# Designing a nanobody against a ferredoxin subunit

A strand leucine marks this site on the target, a non-heme iron oxygenase ferredoxin subunit from Gammaproteobacteria: it offers a binder both a hydrophobic side chain and a backbone edge for hydrogen bonding. All structures and binding effects described here are computed, not measured.

Target sequence: MTSKTPGKKPAEPLGEFTRFCPLADVPAGTRKALKMGDSWVLVINANDRLFAVAGLCSHQAKPLLNGRVRNCRITCPVHGARFDLATGEALDLPATKPIATYDLRVVDGWIEVCL

Starting nanobody: QVQLVESGGGLVQAGGSLRLSCAASGNISSNNIMGWYRQTPGSQRELVATIRRRDTNYAGNTNYVDSVKGRFTISGDNAKNTVYLQMSSLKPEDTAVYYCNLGITPGGRNYLQFYWGQGTQVTVSS

In silico complex, binder last:
């Protein structure tokens, strides 16, 4: 298989990876949100763990970009809901709905995300 | 629990060569990305080269920053969990601390965990 045959159908159920941004643009302790197609994607580098999650809170689609990140959890700045960045699950009981998480990888120095 | 041990740094004259090595140990997935970054005082670490390691192939996808293409070669030895950076035609601008980096996805989680070595100094004199 080569990069010159992009039309080969994948055997796996996984979606395609799309370039997000250079890895160098998201150093430890920082984050970046980009719209990828119709989805906002938030990439967060917390304690040398790189996460890709929905850029919008699962409650009424409010932005998560400015949410506080602590202990690999993000707090929605609008309603205070907290989410685990690794799983997307709402924390605390009773919990709200989870947020989407996305697979990511680094290829050719770029963060790539699979929606 | 994951450890990265770098070696091979030192002082070399411009135009010379060095080979850096990075041995990774601990609980490491067979699918990973390893690479080399460098840092000068007052700057962020910048990417130099990466190599992807796959389960059944030792030939990984490699990538280089433009400033080192044609001069640096990253390679790996999967049996030893070791990557190498062969540096040739070295320039004073290549002077930096070089850090080995390993990225893995622990336990089926949806995140990439990075690990770093302690760094090895490369000094290129004119």
């Amino acid at each position: 298989m080569t990069s010159k045959t992009p039309g080969k159908k994948p055997a796996e159920p996984l979606g395609e990876f799309t370039r997000f941004c250079p890895l160098a643009d998201v150093p430890a302790g920082t984050r970046k949100a980009l719209k990828m197609g119709d989805s906002w994607v938030l990439v967060i580098n917390a304690n040398d763990r790189l996460f890709a999650v929905a850029g919008l809170c699962s409650h009424q689609a409010k932005p998560l970009l400015n949410g506080r990140v602590r202990n690999c959890r993000i707090t929605c700045p609008v309603h205070g809901a907290r989410f685990d960045l690794a799983t997307g699950e709402a924390l605390d009981l009773p919990a709200t709905k989870p947020i989407a998480t996305y697979d990511l990888r680094v290829v050719d120095g770029w963060i790539e995300v699979c929606l | 629990q994951v450890q990265l041990v770098e070696s091979g740094g030192g002082l070399v004259q411009a135009g010379g060569s060095l080979r850096l090595s990075c041995a990774a140990s601990g609980n490491i997935s067979s699918n990973n990305i390893m690479g080399w970054y460098r840092q000068t005082p007052g700057s962020q670490r910048e990417l130099v080269a990466t190599i992807r390691r796959r389960d059944t192939n030792y030939a990984g996808n490699t990538n280089y920053v433009d400033s080192v293409k044609g001069r640096f070669t990253i390679s790996g030895d999967n049996a030893k969990n070791t990557v190498y950076l062969q540096m040739s035609s070295l320039k004073p601008e290549d002077t930096a601390v070089y850090y080995c980096n390993l990225g893995i996805t622990p336990g089926g989680r949806n995140y990439l965990q990075f690990y770093w070595g302690q760094g090895t100094q490369v000094t290129v004199s004119s």

Numbering is sequential along each chain, and residues belong to the nanobody unless identified as the target's. Each design is built from and compared with the reference, the best design so far.

## CDR3 and neighboring CDR1

Compared with the starting reference, does N110I+Y111D+F114R improve binding?

Prediction: No, computed binding declines. In the reference, N110 hydrogen-bonds to target T101, Y111 rests against target R49, F51 and A86, and F114 against target L23, D48 and L50. The mutant has no reliable pose, perhaps because charges replace two packed rings.

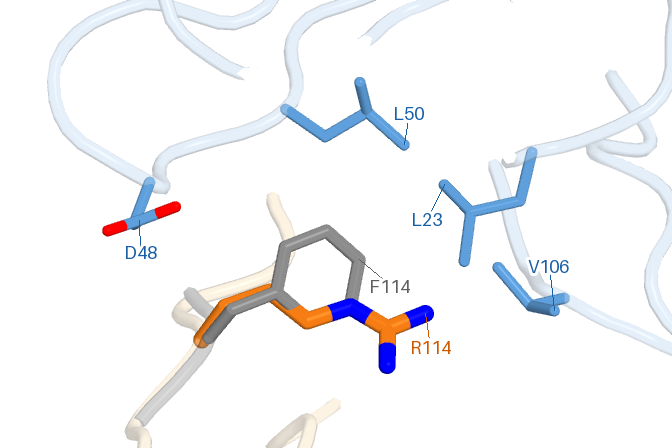
F114R overlaid on the earlier pose, with the old side chain gray, the new one orange, and target L23, D48, L50 and V106 blue. Only one of the repeated predictions is pictured each time, with dashes for its possible hydrogen bonds; the discussion ignores those that don't recur across predictions.

Assume I33V+G103I is introduced. Is binding predicted to drop?

Prediction: No, it is predicted to rise greatly, and this becomes the reference. The smaller V33 still meets target V106, while I103 grazes target L23 and V106, where glycine has no steady contact. N63 and L112 gain packing on target G109 and R105, respectively, and Q113 loses its packing on target R49. A better hydrophobic fit is plausible, but neither mutation earns sole credit.

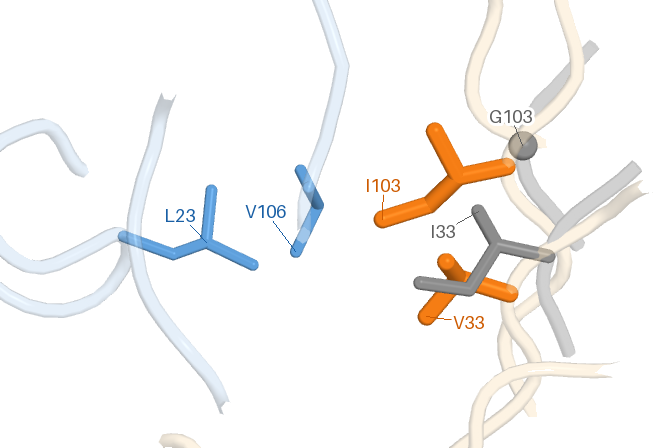
I33V+G103I beside target L23 and V106.

Is binding lost with V33Y+I103L+Q113Y?

Prediction: Yes, modelled binding falls sharply, leaving no dependable pose. Tyrosine may be too bulky for V33's place against target V106, and replacing Q113 may sacrifice its hydrogen bonds to target R49 and the target D48 backbone.

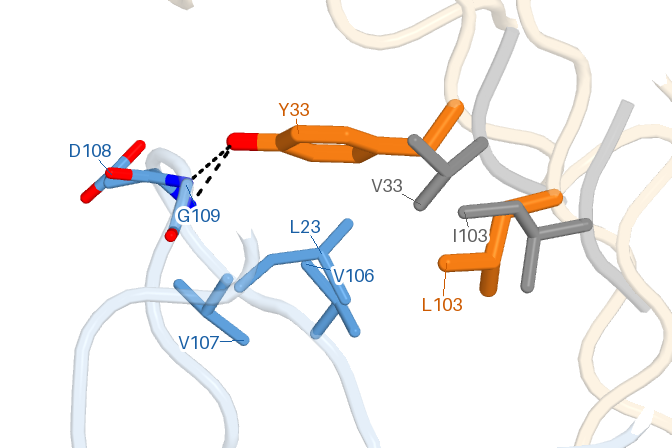
V33Y and I103L near target L23, V106 and V107.

## CDR3 along the target's strands

Would T105I+Y111H make the binder better?

Prediction: Probably not; it looks far worse, and its placement is uncertain. T105 only brushes target L104, whereas Y111 lies against target R49, F51 and A86, a patch that the smaller, more polar histidine may cover poorly.

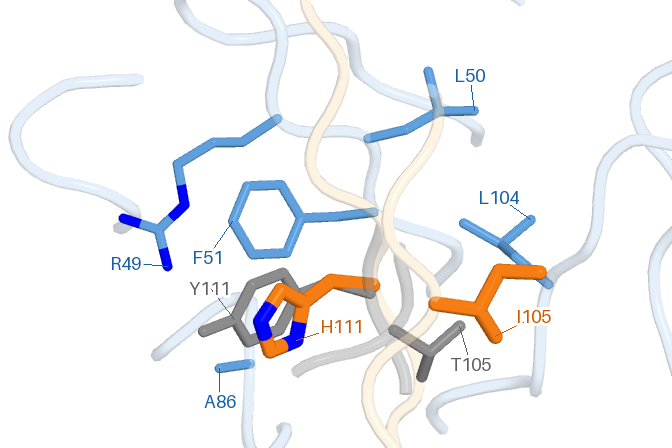
T105I+Y111H with target R49, F51, A86 and L104.

Compared with the reference, does L112I improve binding?

Prediction: No, predicted binding declines. Like leucine, isoleucine pairs backbones with target L50 and nestles against target L50, L104 and R105. These unchanged contacts do not explain the loss, though branching nearer the backbone may fit less comfortably.

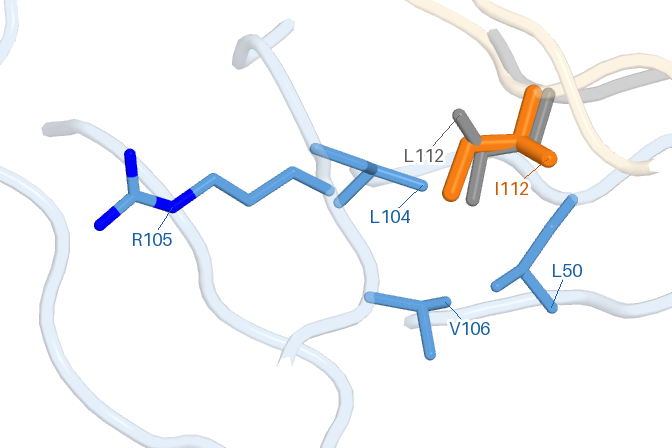
L112I among target L50, L104 and R105.

Assume L112Q is introduced. Is binding predicted to drop?

Prediction: Yes, it is predicted to drop steeply, with no trustworthy pose. Glutamine brings a polar amide to a spot against target L50 and L104, whose hydrocarbon side chains probably cannot repay it for shedding water.

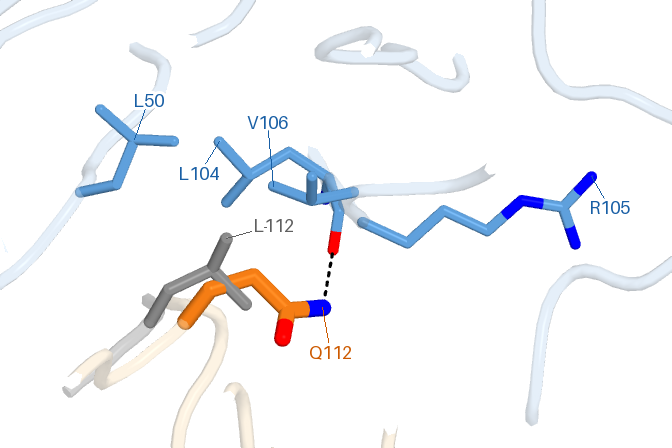
L112Q with target L50, L104 and R105.

Is binding lost with F114R?

Prediction: Yes, computed binding declines severely, and the pose is unresolved. F114 lies against target D48 and L50 and pairs backbones with that aspartate. Arginine might seem a good partner for an acid, but the position apparently needs nonpolar packing more than charge.

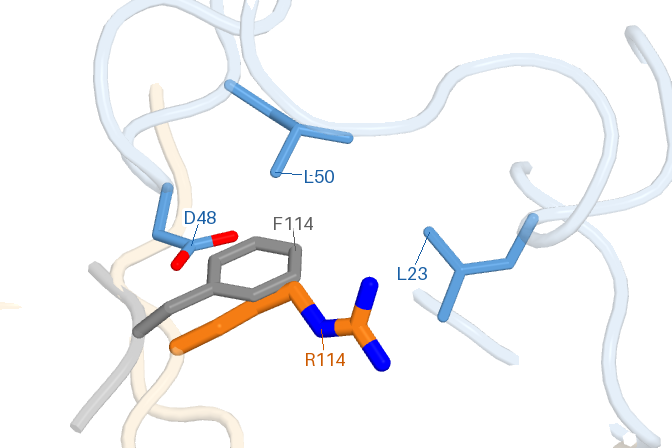
F114R near target L23, D48 and L50.

Would N110Y+Y111Q+L112E make the binder better?

Prediction: Probably not; it looks far worse and cannot be placed reliably. It gives up the N110 amide that bonds to target T101, removes the Y111 ring, and brings a charge toward target L50 and L104. Any of these could contribute.

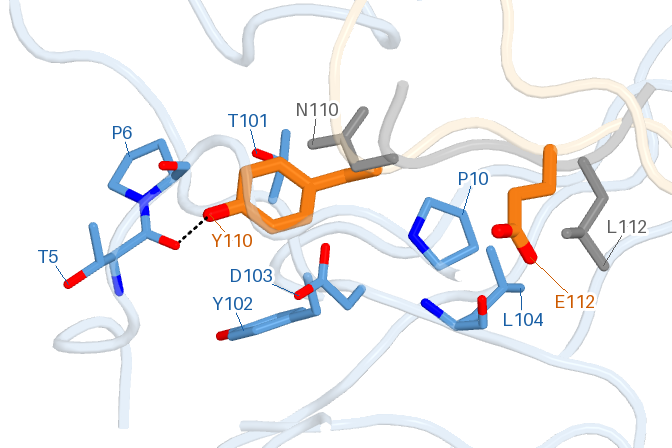
N110Y and L112E with target T101, Y102, D103 and L104.

Compared with the reference, does D55G+I103G+F114R improve binding?

Prediction: No, expected binding is much weaker, with no convincing pose. D55 has no steady target contact, while I103G removes a light touch on target L23 and V106. F114R, already damaging alone, may suffice to explain the result.

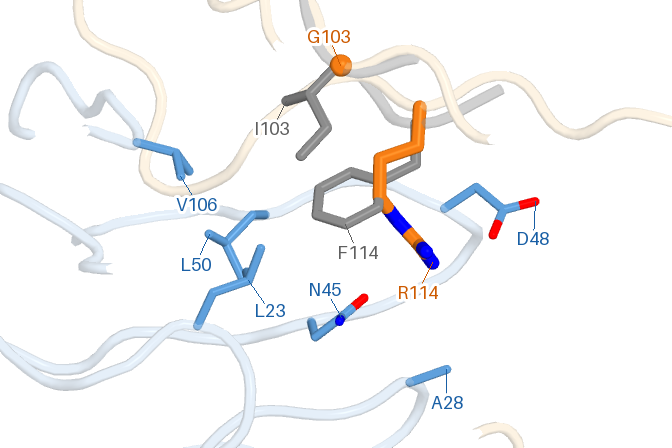
F114R and I103G overlaid on the earlier pose, near target L23, D48, L50 and V106.

Assume Y111V+F114Y is introduced. Is binding predicted to drop?

Prediction: Yes, a large drop is predicted, and the pose is uncertain. Valine probably cannot span target R49, F51 and A86 as a ring does, and tyrosine adds a hydroxyl that may be unwelcome near target L50. Their effects cannot be separated.

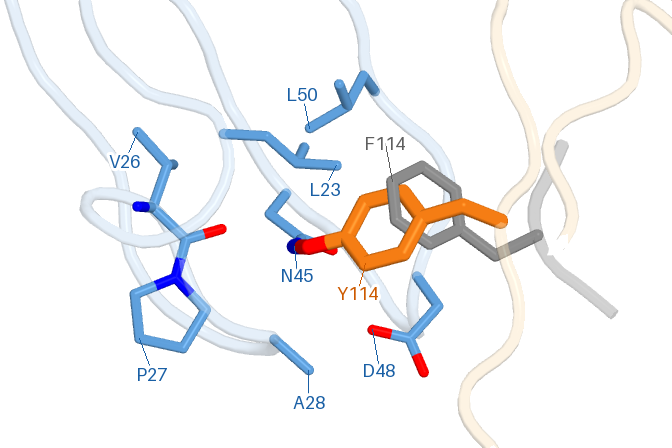
F114Y with target L23, N45, D48 and L50.

Is binding lost with V33S+Y111V+L112N?

Prediction: Yes, modelled binding falls greatly and the pose shifts. S33 loses contact with target V106, and V111 leaves the ring's patch, merely grazing target L50. N112 keeps the backbone pairing and adds a hydrogen bond to the target L104 backbone, but packs only against that residue. The extra bond apparently cannot replace the lost packing.

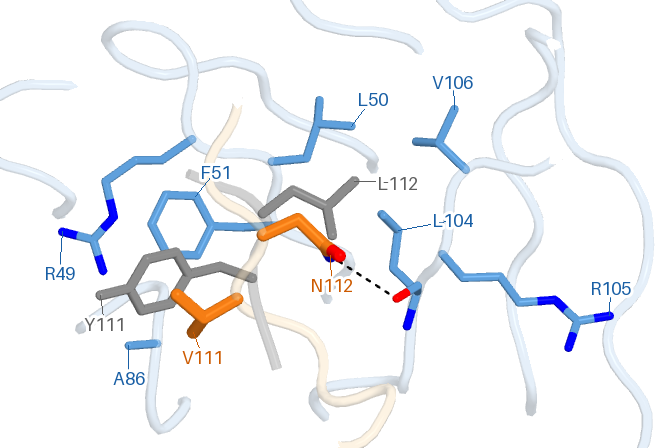
L112N and Y111V with target R49, L50, F51 and L104.

Would T50S+L112S+F114Y make the binder better?

Prediction: Probably not; it looks far worse and adopts a different pose. S50 loses threonine's faint contact with target G109. Backbone pairing moves from target L50 and D48 to target V106 for S112, and to target V106 and D108 for Y114. This suggests that the original side chains help hold CDR3 in place.

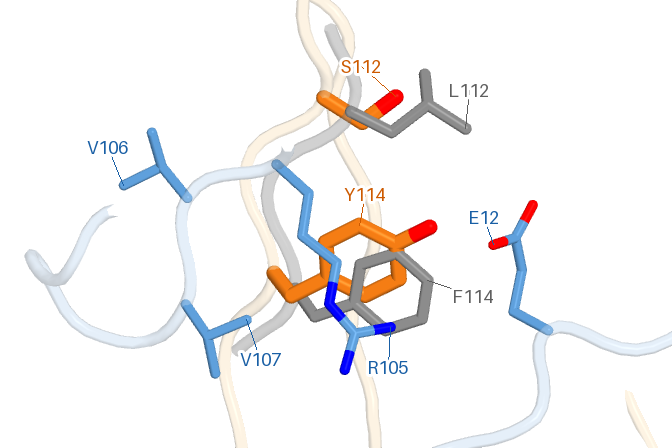
F114Y and L112S near target R105, V106 and V107, with the old binder overlaid on the new pose.

Compared with the reference, does I103Y+T105W+L112A improve binding?

Prediction: No, predicted binding declines sharply, without a credible pose. Alanine probably leaves a gap against target L50, L104 and R105, while large rings may crowd positions 103 and 105, which only skim the target in the reference.

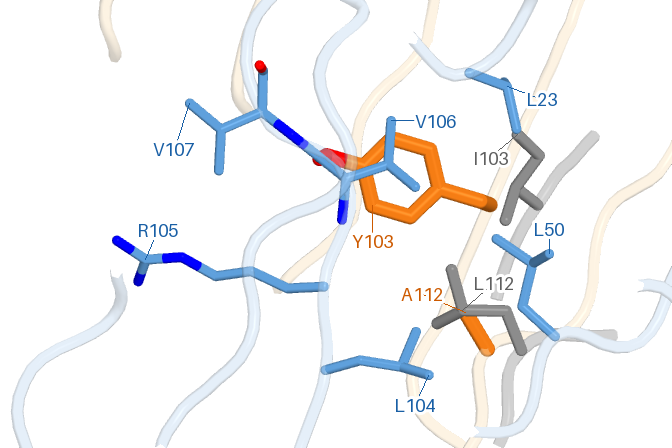
L112A and I103Y with target L23, L50, L104 and V106.

## CDR2 and the middle of CDR3

Assume T56G is introduced. Is binding predicted to drop?

Prediction: No, it is predicted to rise, and this becomes the reference. Neither threonine nor glycine steadily touches the target, so contacts do not explain the gain. Glycine may let CDR2 settle into an easier shape.

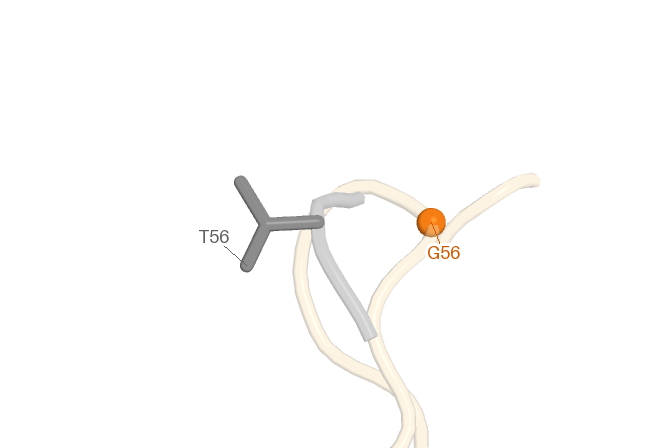
T56G, with the old binder overlaid on the new pose and no target residue near enough to draw.

Is binding lost with T105K+R109V+Y111F?

Prediction: No, computed binding improves, and these mutations are kept. K105 trades threonine's slight contacts with target K9 and L104 for a salt bridge to target D103. R109V removes a positive charge that brushes target K8, possibly easing repulsion. F111 still covers target R49, F51 and A86, so that packing needs no hydroxyl. N110 also gains a hydrogen bond to the target T101 backbone. No single mutation can claim the improvement.

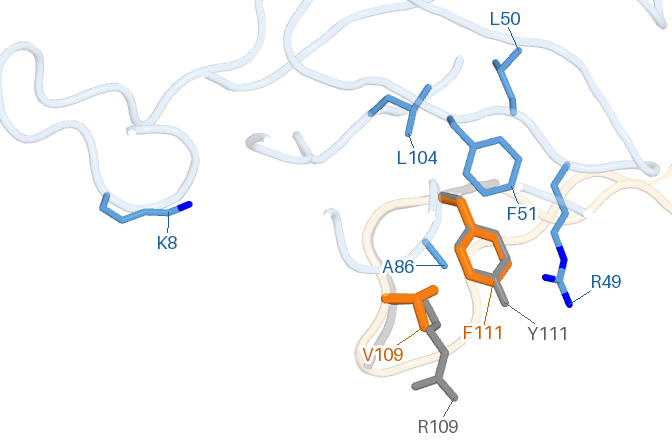
Y111F and R109V with target K8, R49, F51 and A86.

## The whole interface

The best design carries I33V+T56G+G103I+T105K+R109V+Y111F. It is predicted to bind far better than the start, through a confidently modelled interface.

Final nanobody: QVQLVESGGGLVQAGGSLRLSCAASGNISSNNVMGWYRQTPGSQRELVATIRRRDGNYAGNTNYVDSVKGRFTISGDNAKNTVYLQMSSLKPEDTAVYYCNLIIKPGGVNFLQFYWGQGTQVTVSS

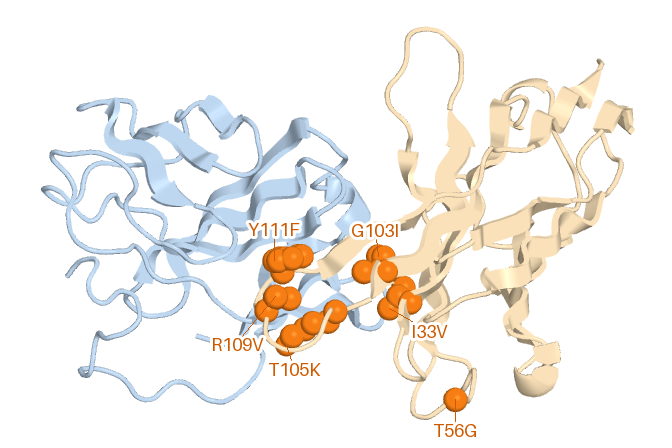
The final complex, with the target pale blue, the binder pale orange, and side chains that differ from the start as orange spheres.

The predictions favor a CDR3 that pairs its backbone with target D48 and L50, with an aromatic ring at 111, leucine at 112 and phenylalanine at 114. Hydrogen bonds flank this core, from N110 to target T101, Q113 to target D48 and R49, and framework W116 to target D48.

They also favor glycine at 56 and, on evidence from combined mutations, modest aliphatic side chains at 33 and 103 near target V106, lysine at 105 facing target D103, and a neutral residue at 109. They disfavor glutamine or even isoleucine at 112 and arginine at 114. More tentatively, they argue against small or polar replacements at 111, tyrosine at 114, and bulky rings at 33, 103 and 105.